Substitutions in an antibody Fv designed against addiction module toxin RelE

Target, RelE from Bacteria candidate phyla: MKYQVSLAPAVTKFLTKVTKQDRYRIIKGLLSLRQDPFLGKKLKGMFAGFYSIRVWPYRIIYDVRQKECLVFVIRIGSRKDVYRCRS

Starting Fv, numbered sequentially along each chain: VH: QVQLQQSGPRLVRPSQTLSLTCAISGDSVSSDSAAWSWIRQSPSRGLEWLGRTYYRNRWRDDYAVSVKSRITVNPDTSRNQFTLQLNSVTPEDTALYYCARLLSPLSDDDDDEEYWGQGTLVTVSS VL: QSALTQPASVSGSPGQSITISCTGTSSDVEGYGGVSWYQQHPDKAPKVLLYEVSERASGVSSRFSGSKSGNTASLTISGLQAEDQADYHCSSEVSLRYYVFGGGTKLTVL

Here is the predicted structure of the unmutated complex.
């Protein structure tokens, strides 16, 4: 079963700012989630219920909406930045 | 402390199945923060990752393309171990075999250790 | 042939710094994402030094550092010591599912 991948607006904006090589690696990582979104590490704490994968130097945080067969990508950022609370 | 202890035969005849076992202590084979790999090493090929098994909502496996048609990596939760089966072996499968818990994109962000078994030299010959 | 190319050997004198390179040989950019480095002494299993390009594994000296530029990752060992004489391997995870290893580098401390 394939999932569809959808990106939050901030994530789409982030992808326009990274290098072509980084963008390509991020996109290939996201495509892997279409086949199996549970490959990522299930998060705890503030992001409980969400998942993350690593595409160096970035982390990608996403939600799996299983009934809708949807992966919703919430954030991309460095290890230090991606888990920070933002106002 | 996590430790990996290997066992299995050291001599296998061509066309037979190579079977190795890796017993885990200090962690669970079903841990949702681990993946359990087999790696081999030979003078001609160096280190070669063969495959892994792991639990993420269900049991999953990933295999190197070079051995995908012949390999199975199986977990055993009752004995807290995982096994390598490599079918139809040839002398080119002669190598030092390791089991390992590797750091990977699947690991917890605060995980900073790997664990490797002691190694098993397997010779494939008549 | 490995998908990750390392020099076959490097050498250095005690107290010097040396660098070992690891270069992707294919157009598959996932092969250069999160790079790990291993030290292997004779008759021992590989021991991880660095993961995620530059993160030191538990208990690893700050003399070991890593970097990546383009499709080439580098391991730098500063303050070289006799005990650093060993084989060094790089590895990378491809497509979140598969690992590849470099061919290895023998470091000699003279």
């Amino acid at each position: 079963m394939k999932y569809q991948v959808s990106l939050a607006p901030a994530v789409t904006k982030f992808l326009t700012k990274v290098t072509k090589q980084d963008r390509y690696r991020i996109i290939k990582g996201l495509l892997s989630l279409r086949q199996d979104p549970f490959l990522g590490k299930k998060l705890k704490g503030m992001f409980a219920g969400f998942y993350s994968i690593r595409v160096w130097p970035y982390r990608i945080i996403y939600d799996v909406r299983q009934k809708e067969c949807l992966v919703f990508v919430i954030r991309i950022g460095s290890r230090k930045d991606v888990y920070r609370c933002r106002s | 402390q996590v430790q990996l202890q290997q066992s299995g035969p050291r001599l296998v005849r061509p066309s037979q199945t190579l079977s190795l076992t890796c017993a885990i202590s200090g962690d669970s084979v079903s841990s949702d923060s681990a993946a359990w790999s087999w790696i081999r090493q030979s003078p001609s090929r160096g280190l070669e990752w063969l495959g892994r098994t792991y639990y993420r909502n269900r049991w999953r496996d990933d295999y190197a393309v070079s051995v995908k048609s012949r390999i199975t990596v199986n977990p055993d939760t009752s004995r807290n171990q995982f096994t390598l089966q490599l079918n139809s072996v040839t002398p080119e499968d002669t190598a030092l075999y390791y089991c390992a818990r590797l750091l990977s994109p699947l690991s917890d962000d605060d995980d900073d250790e790997e664990y490797w078994g002691q190694g098993t030299l397997v010779t494939v010959s008549s | 042939q490995s998908a990750l190319t390392q020099p076959a050997s490097v050498s250095g004198s005690p107290g010097q710094s040396i660098t070992i390179s690891c270069t992707g040989t294919s157009s598959d950019v996932e092969g250069y994402g999160g790079v790990s480095w291993y030290q292997q002494h004779p008759d021992k299993a590989p021991k991880v030094l660095l993961y995620e390009v530059s993160e030191r594994a538990s208990g690893v000296s700050s003399r070991f550092s890593g970097s990546k530029s383009g499709n080439t990752a580098s391991l730098t060992i500063s303050g070289l010591q006799a005990e650093d004489q060993a084989d060094y391997h790089c590895s990378s995870e491809v497509s979140l599912r598969y690992y590849v290893f470099g061919g290895g580098t023998k470091l000699t401390v003279l």

All structures and changes in binding described here are computed by a model, not measured.

Candidate 1. The variant assessed is heavy-chain D32Y with light-chain G34L, and its predicted binding is far weaker than the starting design's. The tyrosine gains packing and a hydrogen bond at target K42, and the leucine rests against target R54. However, light-chain E52 loses its backbone hydrogen bond with target W56, suggesting that the added bulk disturbs the fit.

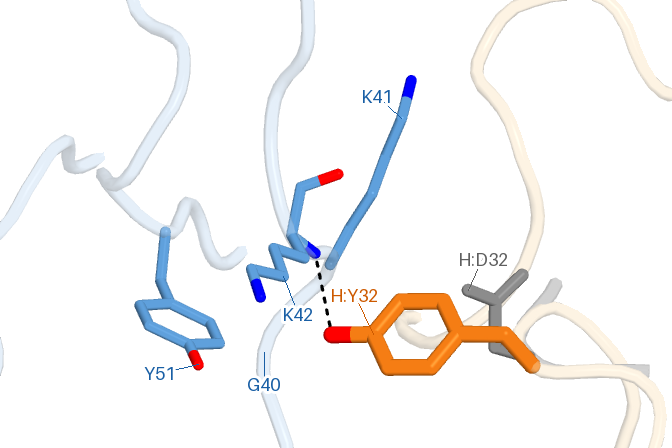
Heavy-chain D32Y, with the old side chain gray, the new one orange, and target G40, K41, K42 and Y51 blue. Only one of the repeated predictions is pictured each time, with dashes for its possible hydrogen bonds; the description keeps to bonds found in a majority of the models.

Candidate 2. Applied to the starting design, heavy-chain P105Y/D109W is predicted to be detrimental to binding. The tyrosine adds a hydrogen bond to the backbone of target L39. The tryptophan lies against target R59 and Y83 but forfeits the aspartate's hydrogen bonds and its salt bridges to target R54 and R59. Packing seems a poor replacement for charge pairing here.

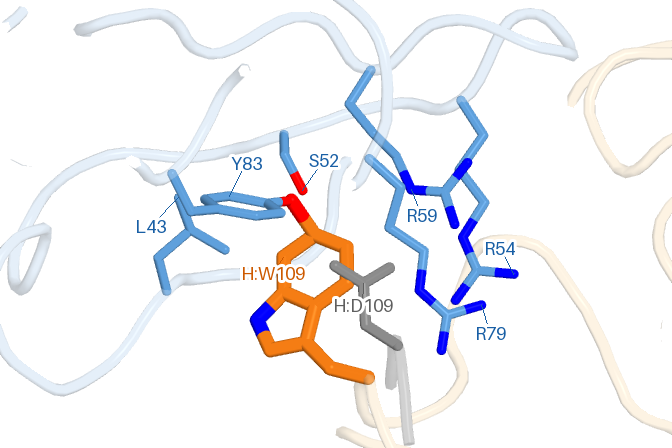
Heavy-chain D109W with target R54, R59, R79 and Y83.

Candidate 3. Heavy-chain R56H with light-chain E30K/Y32W is predicted to reduce affinity sharply relative to the starting design. The variant cannot be placed reliably on the target, so no new contacts explain the result. Repulsion is one possibility, since lysine replaces a glutamate that pairs with target K28.

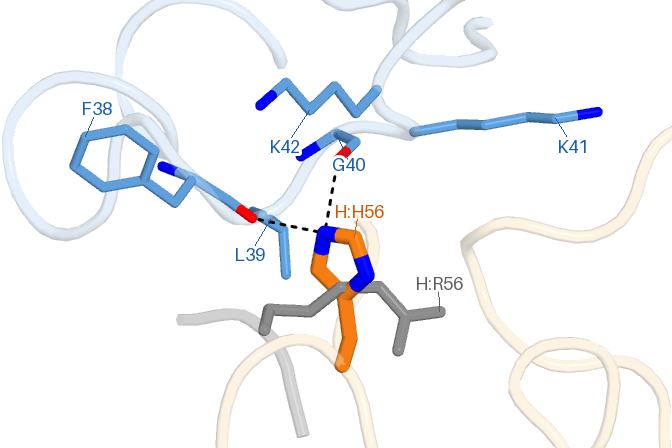
Heavy-chain R56H with target F38, L39, G40 and K41.

Candidate 4. The model estimates that heavy-chain D109T with light-chain G33F/L96K diminishes binding. Threonine gives up the salt bridges to target R54 and R59, and lysine abandons the leucine's hydrophobic contact with target I53. The phenylalanine's new packing against target R54 apparently cannot compensate.

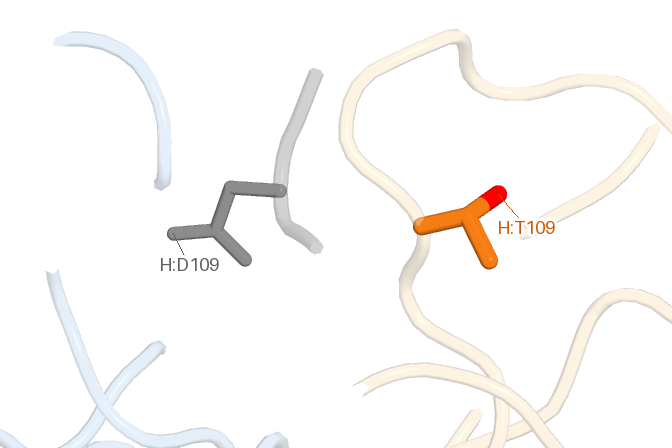
Heavy-chain D109T, with the old binder overlaid on the new pose and no target residue near enough to draw.

Candidate 5. The variant bearing heavy-chain L106Y and light-chain S95L is expected to bind less readily than the starting design. The tyrosine extends contact from target L39 to I53, while the new leucine finds no stable partner. Heavy-chain D108 and D109 lose salt bridges to target K41 and R54, respectively, so the larger ring may displace its acidic neighbors.

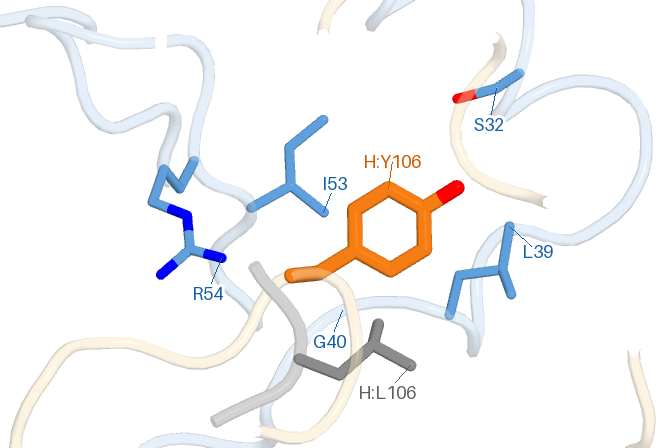
Heavy-chain L106Y with target L39, G40, I53 and R54.

Candidate 6. Light-chain E52W/L96Q gives a worse predicted binder. Tryptophan lies along target R54, W56 and P57 but lacks the glutamate's salt bridges to target R54 and R59, and heavy-chain D109 loses its bridges to both as well. Glutamine drops the contact with target I53. Lost charge pairing and lost hydrophobic packing could both contribute.

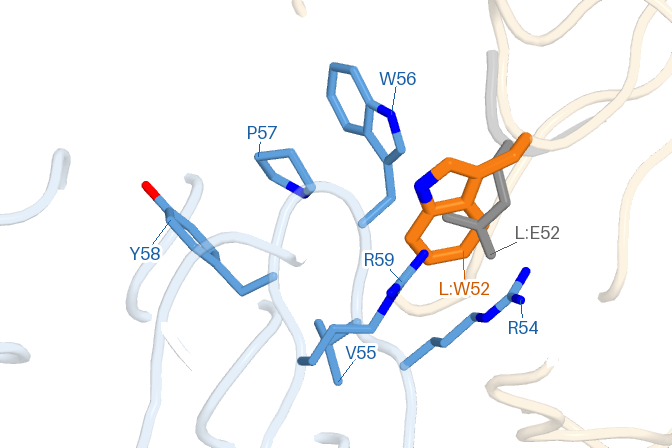
Light-chain E52W with target R54, W56, P57 and R59.

Candidate 7. For heavy-chain P105G with light-chain V29I, predicted binding is about level with that of the starting design, which remains the best design so far. Glycine relinquishes the proline's packing against target R54, and light-chain position 29 has no lasting contact with either side chain. A new salt bridge from light-chain E52 to target R79 may offset the loss.

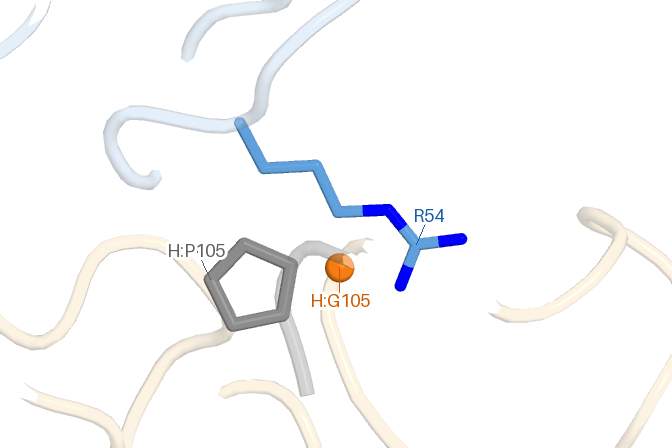
Heavy-chain P105G with target R54.

Candidate 8. In this binder, heavy-chain N57S/R60E is predicted to impair binding. Serine settles against target F38, but the arginine's contact with that ring and its salt bridge to target D36 both disappear. The glutamate instead puts negative charge beside that aspartate, a likely source of repulsion.

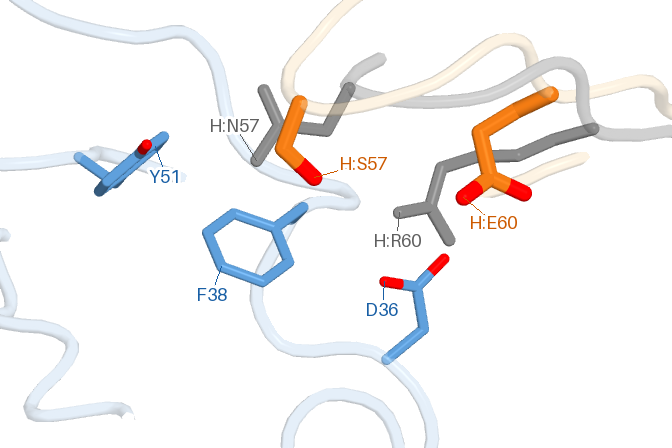
Heavy-chain N57S/R60E with target D36, F38 and Y51.

Candidate 9. Light-chain E52A/R97M, compared with the starting design, is predicted to lower affinity. Alanine touches target W56 but cannot form the glutamate's salt bridges to target R54 and R59, and methionine loses the arginine's contact with target L39. Together with candidate 6, this suggests that charge matters more than size at light-chain position 52.

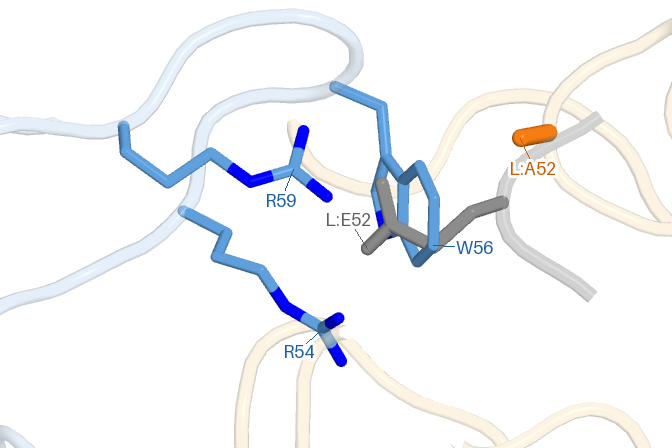
Light-chain E52A with target R54, W56 and R59.

Candidate 10. The model estimates that heavy-chain S33D with light-chain Y32I boosts binding, and both are carried forward. Aspartate turns a glancing contact with target K41 into a salt bridge. Where tyrosine has no stable partner, isoleucine packs against target K28 and V55 and pairs its backbone with that of target W56. Either substitution, or both, could account for the gain.

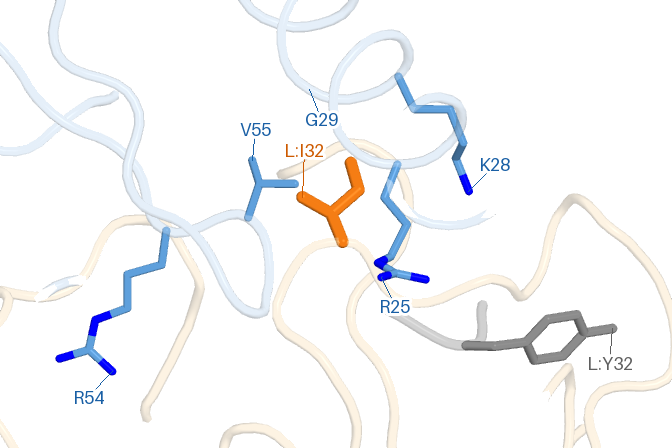
Light-chain Y32I with target R25, K28, G29 and V55, the old binder overlaid on the new pose.

Candidate 11. With heavy-chain L106F/D108Y and light-chain S95N, the Fv is expected to bind less readily than the best design so far. Phenylalanine keeps contact with target L39, tyrosine hydrogen-bonds to target K44 in place of R54, and asparagine retains a backbone hydrogen bond with target S32. The cost may lie elsewhere, as heavy-chain D33 and R58 lose salt bridges to target K41 and D36, respectively.

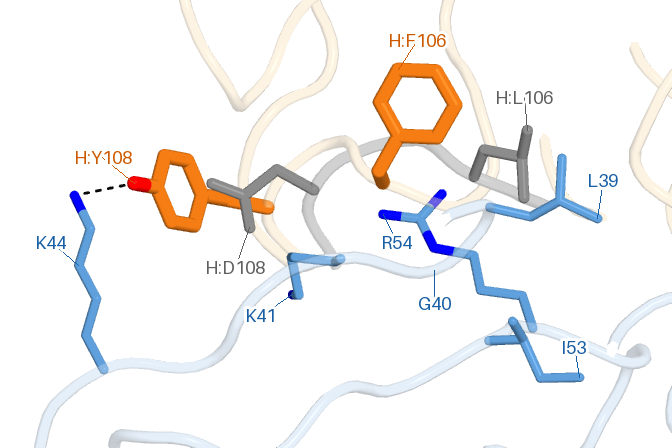
Heavy-chain L106F/D108Y with target L39, G40, K41 and K44.

Candidate 12. Heavy-chain P105I with light-chain E52G yields a much worse predicted binder. Isoleucine still touches target R54 but loses the proline's backbone pairing with it. Glycine keeps the backbone hydrogen bond with target W56 while shedding the salt bridges to target R54 and R59, again pointing to a need for the glutamate.

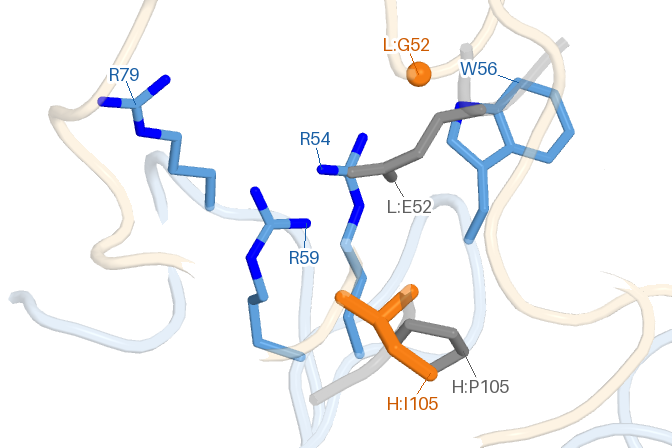
Light-chain E52G and heavy-chain P105I with target R54, W56, R59 and R79.

Candidate 13. The variant assessed is heavy-chain L106S with light-chain G34W/Y51G, and its computed binding is far weaker than that of the best design so far. Serine contacts target G40 and K41 instead of the hydrophobic L39, and glycine removes a marginal contact with target R54. Tryptophan presses against that arginine, as leucine does in candidate 1, so light-chain position 34 may have little room.

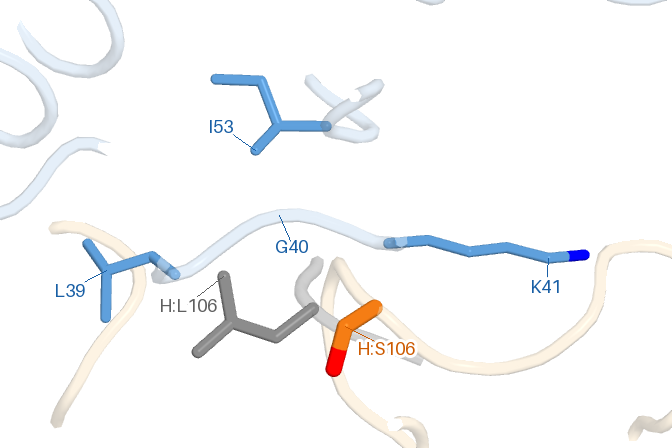
Heavy-chain L106S with target L39, G40, K41 and I53.

Candidate 14. Applied to the best design so far, light-chain I32V/Y51R is predicted to weaken binding. Valine, just one carbon smaller, loses the isoleucine's packing against target K28 and V55 and its backbone pairing with target W56. The arginine finds no partner and adds positive charge near a basic surface, so either substitution may be responsible.

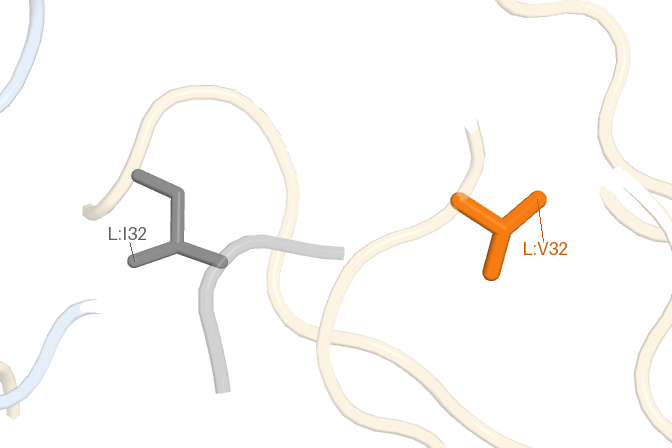
Light-chain I32V, with the old binder overlaid on the new pose and no target residue within drawing range.

Candidate 15. Heavy-chain Y54F/P105G is predicted to enhance affinity over the best design so far, and both substitutions are kept. Phenylalanine preserves the contact with target L39. Glycine sheds the proline's packing but retains backbone pairing with target R54, which gains contacts from heavy-chain S104 and D109. A more flexible loop may fit better, although glycine brings no net gain in the different setting of candidate 7.

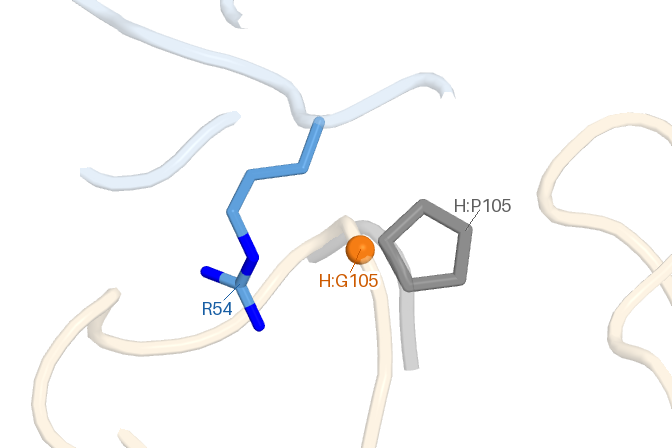
Heavy-chain P105G beside target R54.

Candidate 16. The model estimates that light-chain E30D/L96F/Y98K strengthens binding, and all three are retained. Aspartate forms a salt bridge with target R25 in place of the glutamate's with target K28. Phenylalanine keeps the leucine's contact with target I53 and also covers target G29 and S32, while lysine, like the tyrosine before it, has no lasting contact. The broader packing plausibly helps, but its effect is not isolated.

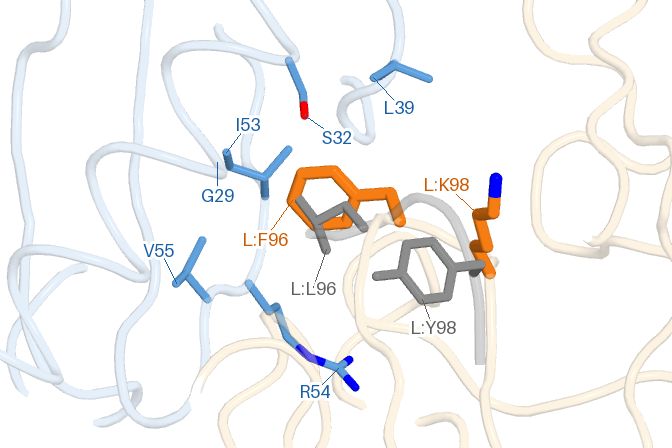
Light-chain L96F/Y98K with target G29, S32, L39 and I53.

Candidate 17. The variant bearing heavy-chain R56I/S104Q and light-chain I32Y is expected to bind far less readily than the best design so far. Isoleucine meets target F38 and Y51, replacing the arginine's hold on target L39, G40 and K41. Glutamine keeps the backbone hydrogen bond with target R54, and tyrosine trades target K28 for G29. The binder shifts, and heavy-chain D33, G105 and L106 lose interactions, so the penalty is probably spread across the interface.

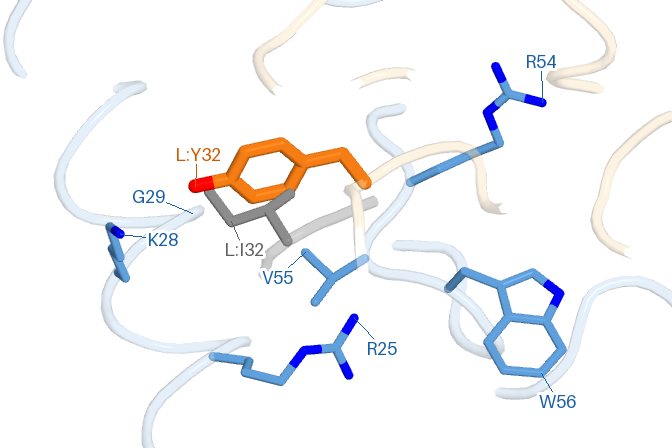
Light-chain I32Y with target K28, G29, V55 and W56.

The best design overall is candidate 16, which carries heavy-chain S33D/Y54F/P105G and light-chain E30D/Y32I/L96F/Y98K. Its interface is modelled with confidence, and its predicted binding is far stronger than the starting design's.

Final sequence: VH: QVQLQQSGPRLVRPSQTLSLTCAISGDSVSSDDAAWSWIRQSPSRGLEWLGRTFYRNRWRDDYAVSVKSRITVNPDTSRNQFTLQLNSVTPEDTALYYCARLLSGLSDDDDDEEYWGQGTLVTVSS VL: QSALTQPASVSGSPGQSITISCTGTSSDVDGIGGVSWYQQHPDKAPKVLLYEVSERASGVSSRFSGSKSGNTASLTISGLQAEDQADYHCSSEVSFRKYVFGGGTKLTVL

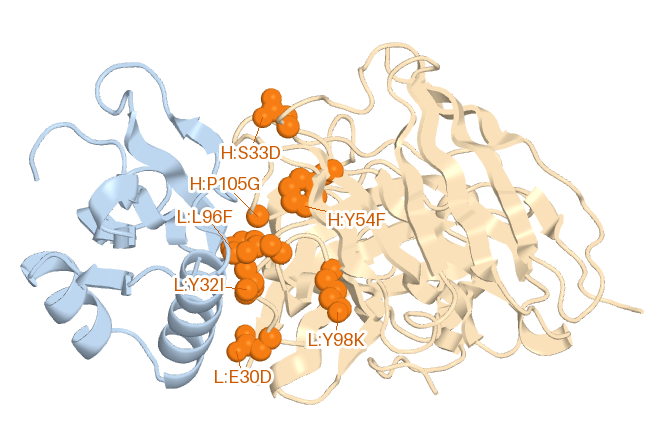
The final complex, with the target pale blue, the binder pale orange and the side chains that differ from the start as orange spheres.

The predictions favor a binder that meets this largely basic site with acidic side chains. Heavy-chain D109 and light-chain E52 pair with target R54 and R59, heavy-chain D33 and D108 with target K41, heavy-chain D110 with target R79, and light-chain D30 with target R25. Target D36 calls for the opposite charge, supplied by heavy-chain R58 and R60, while heavy-chain R56 hydrogen-bonds to the nearby target backbone.

They also favor hydrophobic side chains of particular sizes: leucine at heavy-chain 106 against target L39 and I53, isoleucine at light-chain 32 against target K28 and V55, and phenylalanine at light-chain 96 against target G29, S32 and I53. Small residues at heavy-chain 104, 105 and 107 appear to suit the backbone hydrogen bonding around target R54.

The predictions disfavor removing the acid at heavy-chain 109 or light-chain 52, reversing the charge at heavy-chain 60 or light-chain 30, adding bulk at heavy-chain 105 or light-chain 34, and placing polar residues at heavy-chain 106 or light-chain 96. Because every candidate combines substitutions, each preference is an inference, best supported where it recurs across candidates.